Scientist: The target is a DUF2188 domain-containing protein from an unclassified Mesorhizobium.

Target sequence: MKQLQATGTWVLERHGCRIVVNEMPGGDYRYVAKVSLPGETDSIKGKDASEVVQKALMRVEIYGATKL

Starting binder: SVEENFERFVEIASKVKKAARARSIKMIEETMKEIEELIATIEKEIEEHPGEALDLKEDQINGLKILRAFLEKVKKEIIAERAANN

The two are predicted to dock like this:
Amino acid sequence: MKQLQATGTWVLERHGCRIVVNEMPGGDYRYVAKVSLPGETDSIKGKDASEVVQKALMRVEIYGATKL
Amino acid sequence: SVEENFERFVEIASKVKKAARARSIKMIEETMKEIEELIATIEKEIEEHPGEALDLKEDQINGLKILRAFLEKVKKEIIAERAANN
Repeated sequence: MKQLQATGTWVLERHGCRIVVNEMPGGDYRYVAKVSLPGETDSIKGKDASEVVQKALMRVEIYGATKL
Repeated sequence: SVEENFERFVEIASKVKKAARARSIKMIEETMKEIEELIATIEKEIEEHPGEALDLKEDQINGLKILRAFLEKVKKEIIAERAANN
């Protein structure tokens, strides 16, 4: 899994979904993943980039597997 | 490990999609067995390493339960469809 840039944004598009992960210096949470699914948007917050990214990816994989 | 289990999760999600599209009860049941096996693996890791990455492991189990519920729904739809055509 690629390491996030110190202050950068990480972006992935998969199954028609988009994940954007930002590092939030000075915020209550170090990392925020915004997950855009067709028809809804959600966010996942956490202090560990790997956990935030994996949770976002699981959400997208579930959508991809179940969109018939 | 959580990384290995995530790789297995992604493989299972792909099989869920394929089984549902094929409308094959056999493939659905095989995939549900893989889901149960991965849940059991993660549950064992939680017991053997209490507190280690517990939030993420619980999320992996919850995701697998969602995939399992989806396959159960598809299976019921296939059975009902076949009964209606007879």

Colleague: All structures and binding outcomes here are computed predictions, not measurements.

Scientist: How does changing the binder's arginine 21 to lysine affect the thermodynamic favourability of binding?

Colleague: It is predicted to be essentially unaffected, so the starting design remains the incumbent, our best so far. Arg21, in helix 1, only grazes the target's Leu68, and lysine finds no lasting partner. There seems to be little to lose, and the positive charge is preserved.

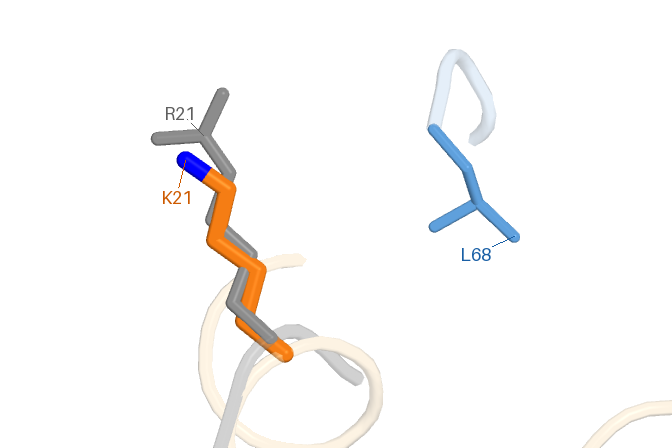
Arginine 21 to lysine near the target's Leu68, with the old side chain gray, the new one orange and the target blue. The close-ups each come from a single predicted structure, whose polar contacts are dashed; the text counts only contacts that most of the models share.

Scientist: I need a binder at least as good as the incumbent. Do valine 10 to threonine, alanine 13 to methionine, leucine 67 to glutamate and phenylalanine 70 to glutamate together clear that bar?

Colleague: No, predicted binding falls far short. In the incumbent, Val10 rests on the target's Glu61, and Ala13 skims Glu61 and Ala65. From helix 3, Leu67 and Phe70 cover the target's Ile62 and Thr66. The variant cannot be placed reliably. Swapping hydrophobic packing for charges is a plausible cause, though no edit is isolated.

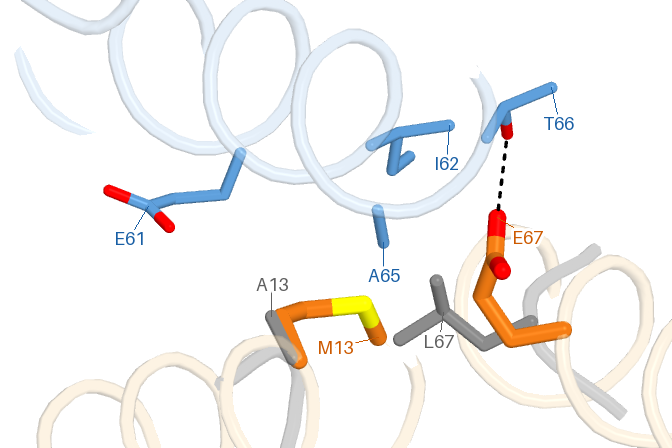
Leucine 67 to glutamate and alanine 13 to methionine, with the target's Glu61, Ile62, Ala65 and Thr66.

Scientist: Tell me if alanine 13 to aspartate with alanine 20 to isoleucine compromises binding.

Colleague: Yes, predicted binding is badly compromised, and no trustworthy complex emerges. Ala20 has no stable target contact in the incumbent, whereas Ala13 lies beside the target's Glu61. Aspartate could repel that glutamate, although the isoleucine may contribute too.

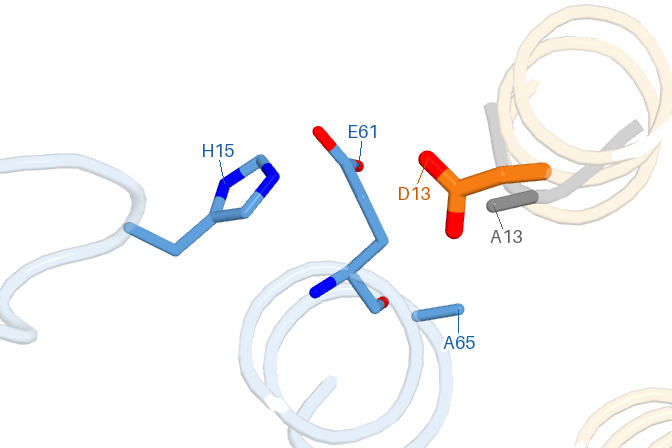
Alanine 13 to aspartate, with the target's His15, Glu61 and Ala65.

Scientist: Does valine 2 to tyrosine render the binder less effective?

Colleague: No, it is predicted to be about equally effective, and the incumbent stays. At the start of helix 1, tyrosine lies against the target's Gln54, which valine only brushes. However, the binder's Phe6 and Leu56 lose their packing on Gln54, so gains and losses may cancel.

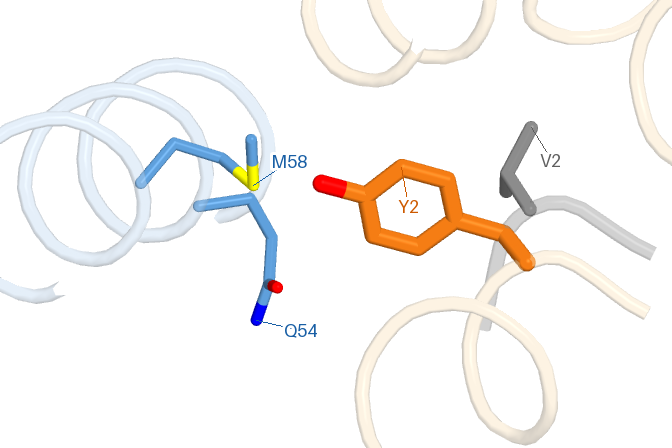
Valine 2 to tyrosine, with the target's Gln54 and Met58.

Scientist: What does phenylalanine 6 to tryptophan do to the favourability of binding?

Colleague: The computed favourability hardly moves, so phenylalanine stays. Both rings sit against the target's Gln54, Leu57 and Met58. Tryptophan also reaches Glu61, while the binder's Asp59 stops packing against the target's Lys55. The site apparently accepts extra bulk without rewarding it.

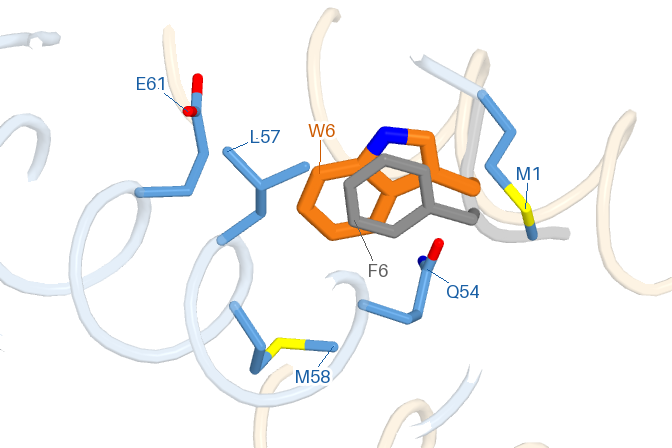
Phenylalanine 6 to tryptophan, with the target's Gln54, Leu57, Met58 and Glu61.

Scientist: Does lysine 17 to asparagine at least match the incumbent?

Colleague: Yes, it surpasses it in the predictions and becomes the new incumbent. Lysine, in helix 1, simply leans on the target's Ala65. Asparagine keeps that contact and hydrogen bonds to the backbone of Gly64, Ala65 and Lys67, where a target helix gives way to a loop. Helix ends expose unpaired backbone groups, which probably suit a short amide. The binder's Arg21 also gains a hydrogen bond to the Lys67 backbone.

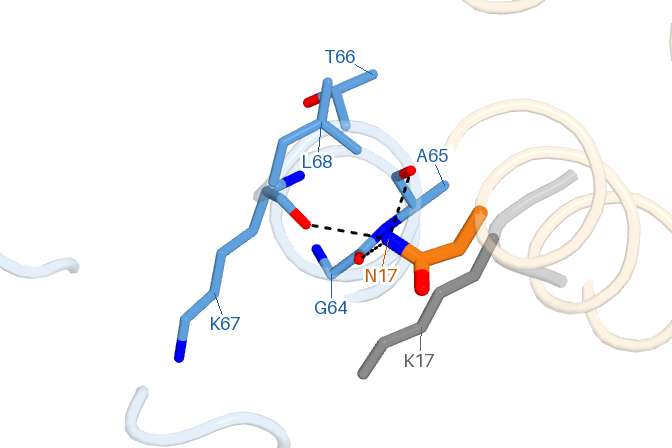
Lysine 17 to asparagine, with the target's Gly64 through Leu68.

Scientist: Is binding compromised by combining valine 2 to asparagine, valine 10 to isoleucine, glutamine 60 to arginine and alanine 69 to aspartate?

Colleague: No, predicted binding strengthens, and all four edits carry forward. Their own contacts don't explain why. Position 2 still grazes the target's Gln54, position 10 still meets Glu61, and position 69 has no regular partner. Arg60, in helix 3, hydrogen bonds to the target's Gln54 and lies on Met58, just as glutamine does. Nearby packing shifts, with the binder's Ala13 replacing Phe9 against Glu61, but no single edit can take the credit.

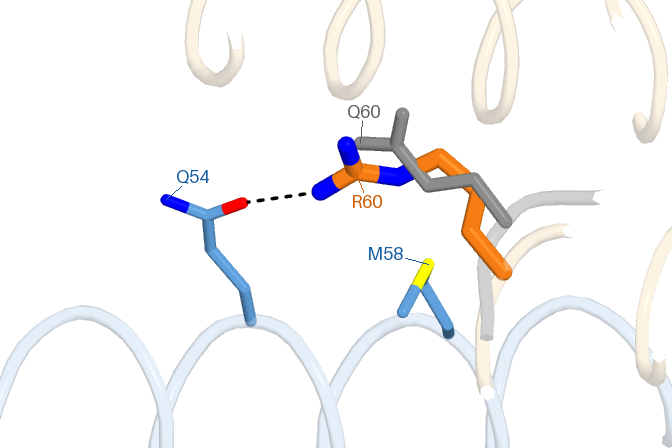
Glutamine 60 to arginine, with the target's Gln54 and Met58.

Scientist: Does alanine 13 to valine make the binder less effective?

Colleague: Yes, it is modelled as less effective, so alanine stays. Valine still meets the target's Glu61, but the binder's Val16 leaves Ala65, and Asn17 loses its hydrogen bonds to the Gly64 and Ala65 backbone. The branched side chain may wedge this stretch away from the target.

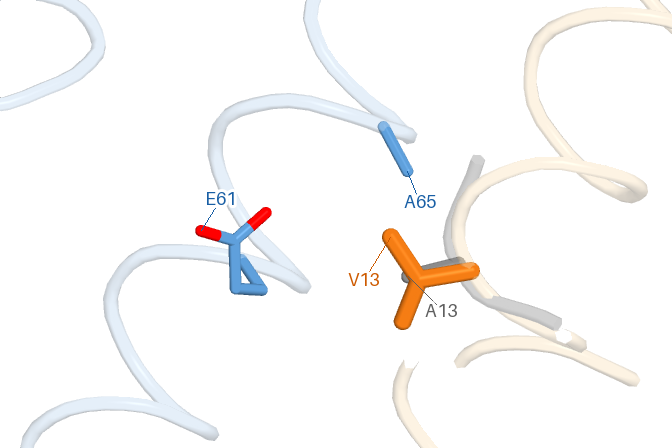
Alanine 13 to valine, with the target's Glu61 and Ala65.

Scientist: How does favourability respond to phenylalanine 6 to alanine, asparagine 17 to isoleucine, aspartate 59 to isoleucine and arginine 60 to asparagine?

Colleague: It is predicted to drop steeply. Ala6 keeps the target's Gln54 but no longer reaches Leu57 or Met58. Ile17 touches the target's Ala65 and Leu68, yet its side chain cannot hydrogen bond. Position 59 still rests on the target's Lys55, while Asn60 keeps Met58 but loses the bond to Gln54. Several of these losses could matter.

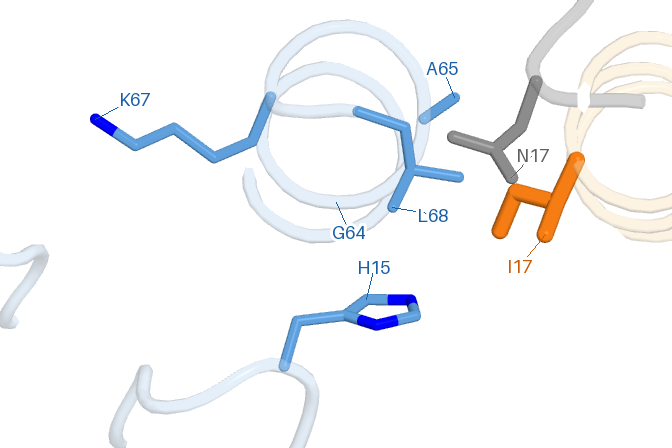
Asparagine 17 to isoleucine, with the target's Gly64, Ala65, Lys67 and Leu68.

Scientist: Does a trial of asparagine 17 to tyrosine, alanine 20 to glycine, arginine 60 to valine and phenylalanine 70 to leucine meet the incumbent's standard?

Colleague: No, it is computed to fall well below it. Tyr17 hydrogen bonds to the target's His15 and Glu61 but gives up asparagine's bonds at the helix end. Val60 keeps the target's Met58 without bonding to Gln54, and Leu70 keeps Thr66 while trading Leu68 for Ala65. Gly20, like alanine, scarcely meets the target's Leu68, and it may loosen its own helix. The new hydrogen bonds apparently cannot offset the combined cost.

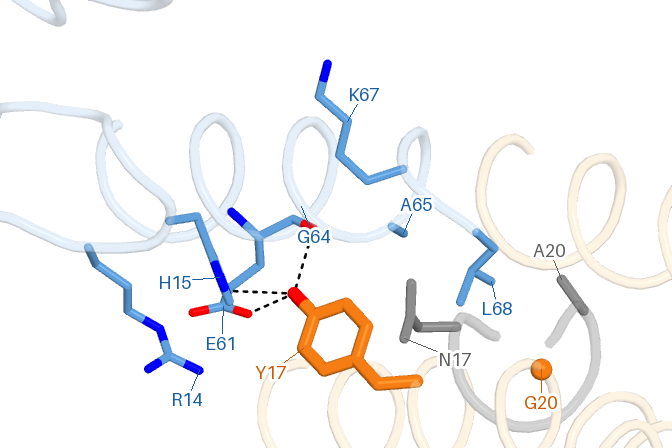
Asparagine 17 to tyrosine and alanine 20 to glycine, with the target's His15, Glu61, Gly64, Ala65 and Leu68.

Scientist: Tell me whether binding suffers with phenylalanine 9 to isoleucine, arginine 21 to asparagine, arginine 60 to lysine and phenylalanine 70 to tyrosine.

Colleague: Yes, predicted binding suffers, and the incumbent holds. Ile9 retains the target's Met58 but loses Ile62, while Lys60 reproduces arginine's contacts. At the target's tail, Asn21 loses arginine's hold on Lys67 and Leu68, Tyr70 keeps Thr66 but not Leu68, and Asn17 loses its bond to Lys67. That looser grip may account for part of the decline.

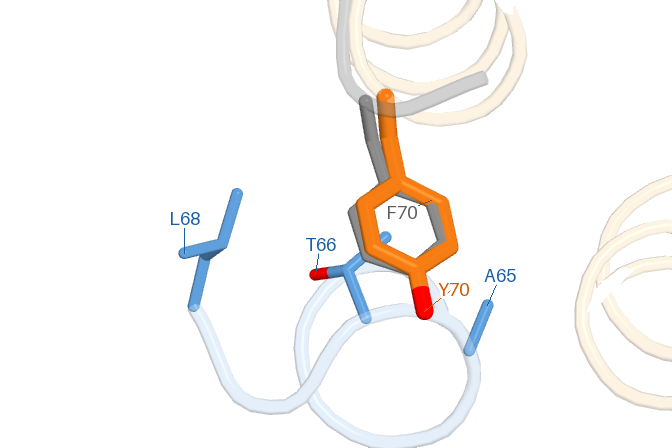
Phenylalanine 70 to tyrosine, with the target's Ala65, Thr66 and Leu68.

Scientist: Is the binder less effective with glycine 63 to serine?

Colleague: No, it is expected to bind about as well, and the incumbent is unchanged. Serine, in helix 3, settles against the target's Ile62, which glycine hardly reaches. The binder's Ile66 joins it, but Ala13 comes off the target's Glu61, suggesting an even trade.

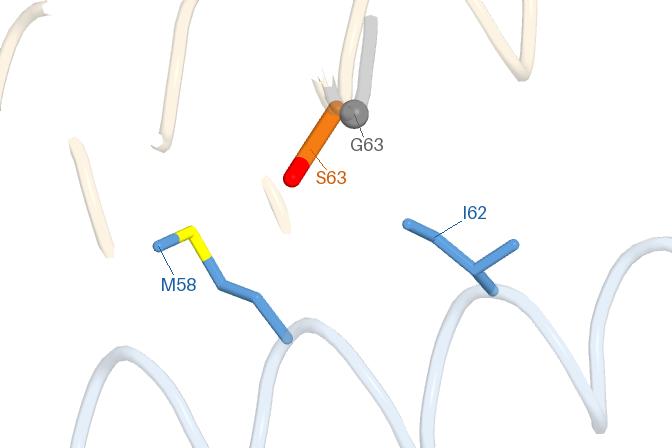
Glycine 63 to serine, with the target's Met58 and Ile62.

Scientist: How is favourability affected by glutamate 3 to asparagine plus phenylalanine 6 to methionine?

Colleague: It goes up in the predictions, making this the incumbent. Glu3 has no consistent partner, whereas Asn3 hydrogen bonds to the target's Gln54. Met6 covers the target's Gln54, Leu57 and Met58 as the ring does. The binder's Phe9 also gains packing on Glu61, and Asp59 on Met58. The new bond, methionine's flexibility or both could be responsible.

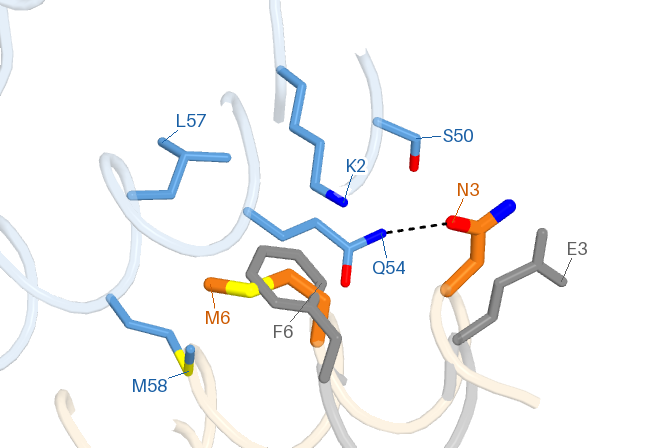
Phenylalanine 6 to methionine and glutamate 3 to asparagine, with the target's Gln54, Leu57 and Met58.

Scientist: Does phenylalanine 9 to histidine clear that new bar?

Colleague: No, it is predicted to miss by a wide margin. Phe9 spans the target's Met58, Glu61 and Ile62, and with histidine there is no dependable bound arrangement. A smaller, more polar ring probably suits this largely hydrophobic patch poorly.

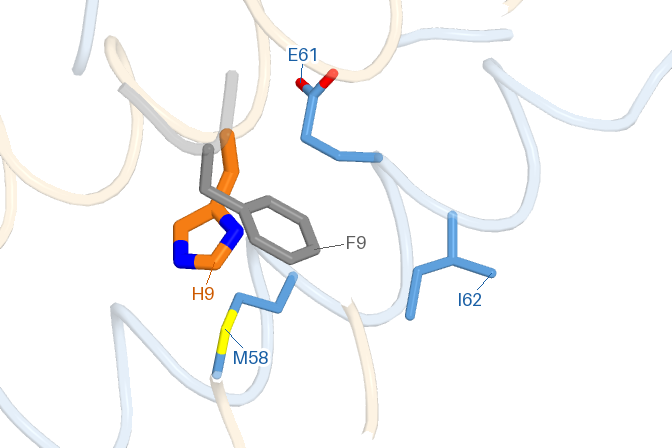
Phenylalanine 9 to histidine, laid onto the earlier design's pose, with the target's Met58, Glu61 and Ile62.

Scientist: Do methionine 6 to glutamate and alanine 13 to phenylalanine compromise binding?

Colleague: Yes, severely, according to the predictions, which leave the binder's placement uncertain. Judging from the incumbent, glutamate would put a charge against the target's Leu57 and Met58, and phenylalanine could crowd Glu61 where alanine fits. This trial cannot separate the two.

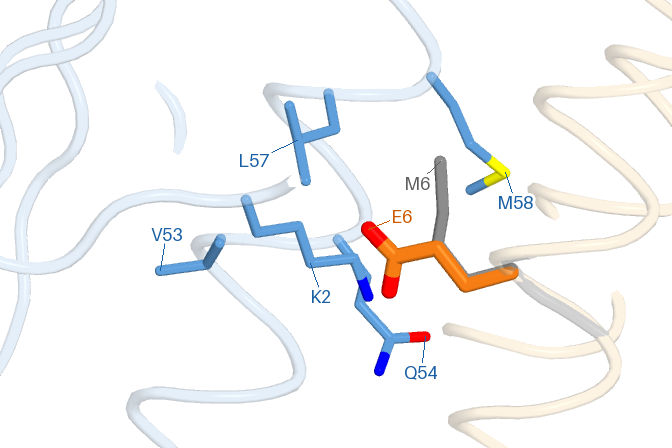
Methionine 6 to glutamate, laid onto the earlier design's pose, with the target's Gln54, Leu57 and Met58.

Scientist: Do asparagine 2 to proline, methionine 6 to alanine, asparagine 17 to glutamine and arginine 21 to methionine leave the binder less effective?

Colleague: Yes, far less effective as modelled, so none is kept. Position 2 still only brushes the target's Gln54, but Ala6 loses methionine's packing and Asn3 loses its hydrogen bond. The longer Gln17 still lies on the target's Ala65 but bonds only to the Gly64 backbone, and Met21 lets go of Lys67 and Leu68. Helix 1 seems to lose support at both ends.

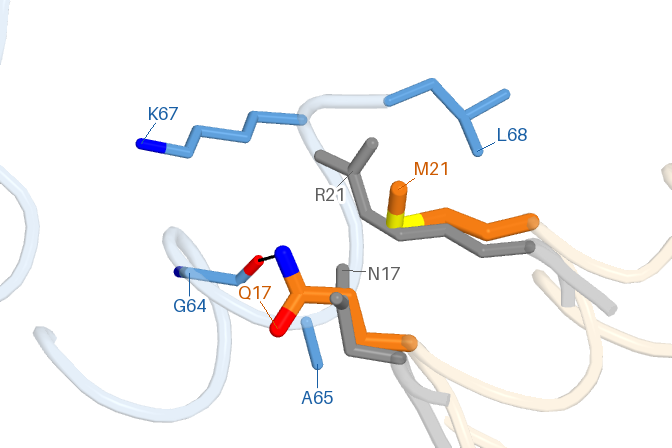
Asparagine 17 to glutamine and arginine 21 to methionine, with the target's Gly64, Ala65, Lys67 and Leu68.

Scientist: Which design is best overall?

Colleague: The incumbent, carrying Asn2, Asn3, Met6, Ile10, Asn17, Arg60 and Asp69. It is predicted to bind far better than the start, with a confidently modelled interface.

Final binder: SNNENMERFIEIASKVNKAARARSIKMIEETMKEIEELIATIEKEIEEHPGEALDLKEDRINGLKILRDFLEKVKKEIIAERAANN

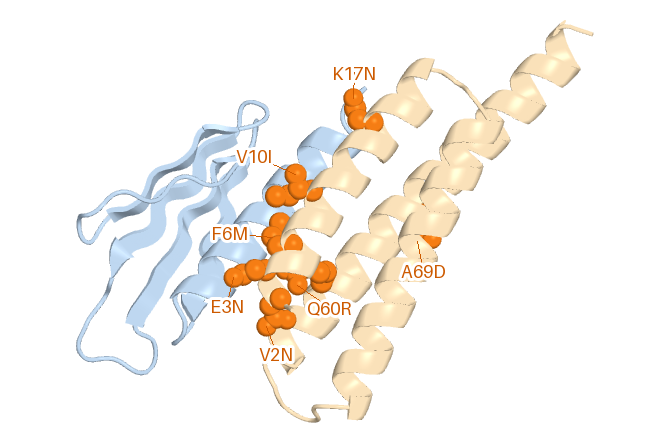
The final complex, with the target pale blue, the binder pale orange and side chains that differ from the start as orange spheres.

Scientist: What does this target want from a binder?

Colleague: The predictions favour hydrophobic cover from binder helices 1 and 3. That means methionine or an aromatic residue at 6 over the target's Leu57 and Met58, and phenylalanine at 9 over Met58 and Ile62. Leu67 and Phe70 extend this cover across the target's Ile62, Thr66 and Leu68.

They also favour hydrogen bonds at either end. The binder's Asn17, the only edit to improve the design on its own, engages the backbone at the target's helix end, supported by Arg21. At the other end, the binder's Asn3 and a long polar side chain at 60 reach the target's Gln54, though that evidence comes from combined edits.

Position 13 appears to need something as small as alanine, since even valine fares worse. Avoid histidine at 9. With less certainty, because they come with other edits, avoid alanine or glutamate at 6, glutamate at 67 and 70, and replacements for Asn17.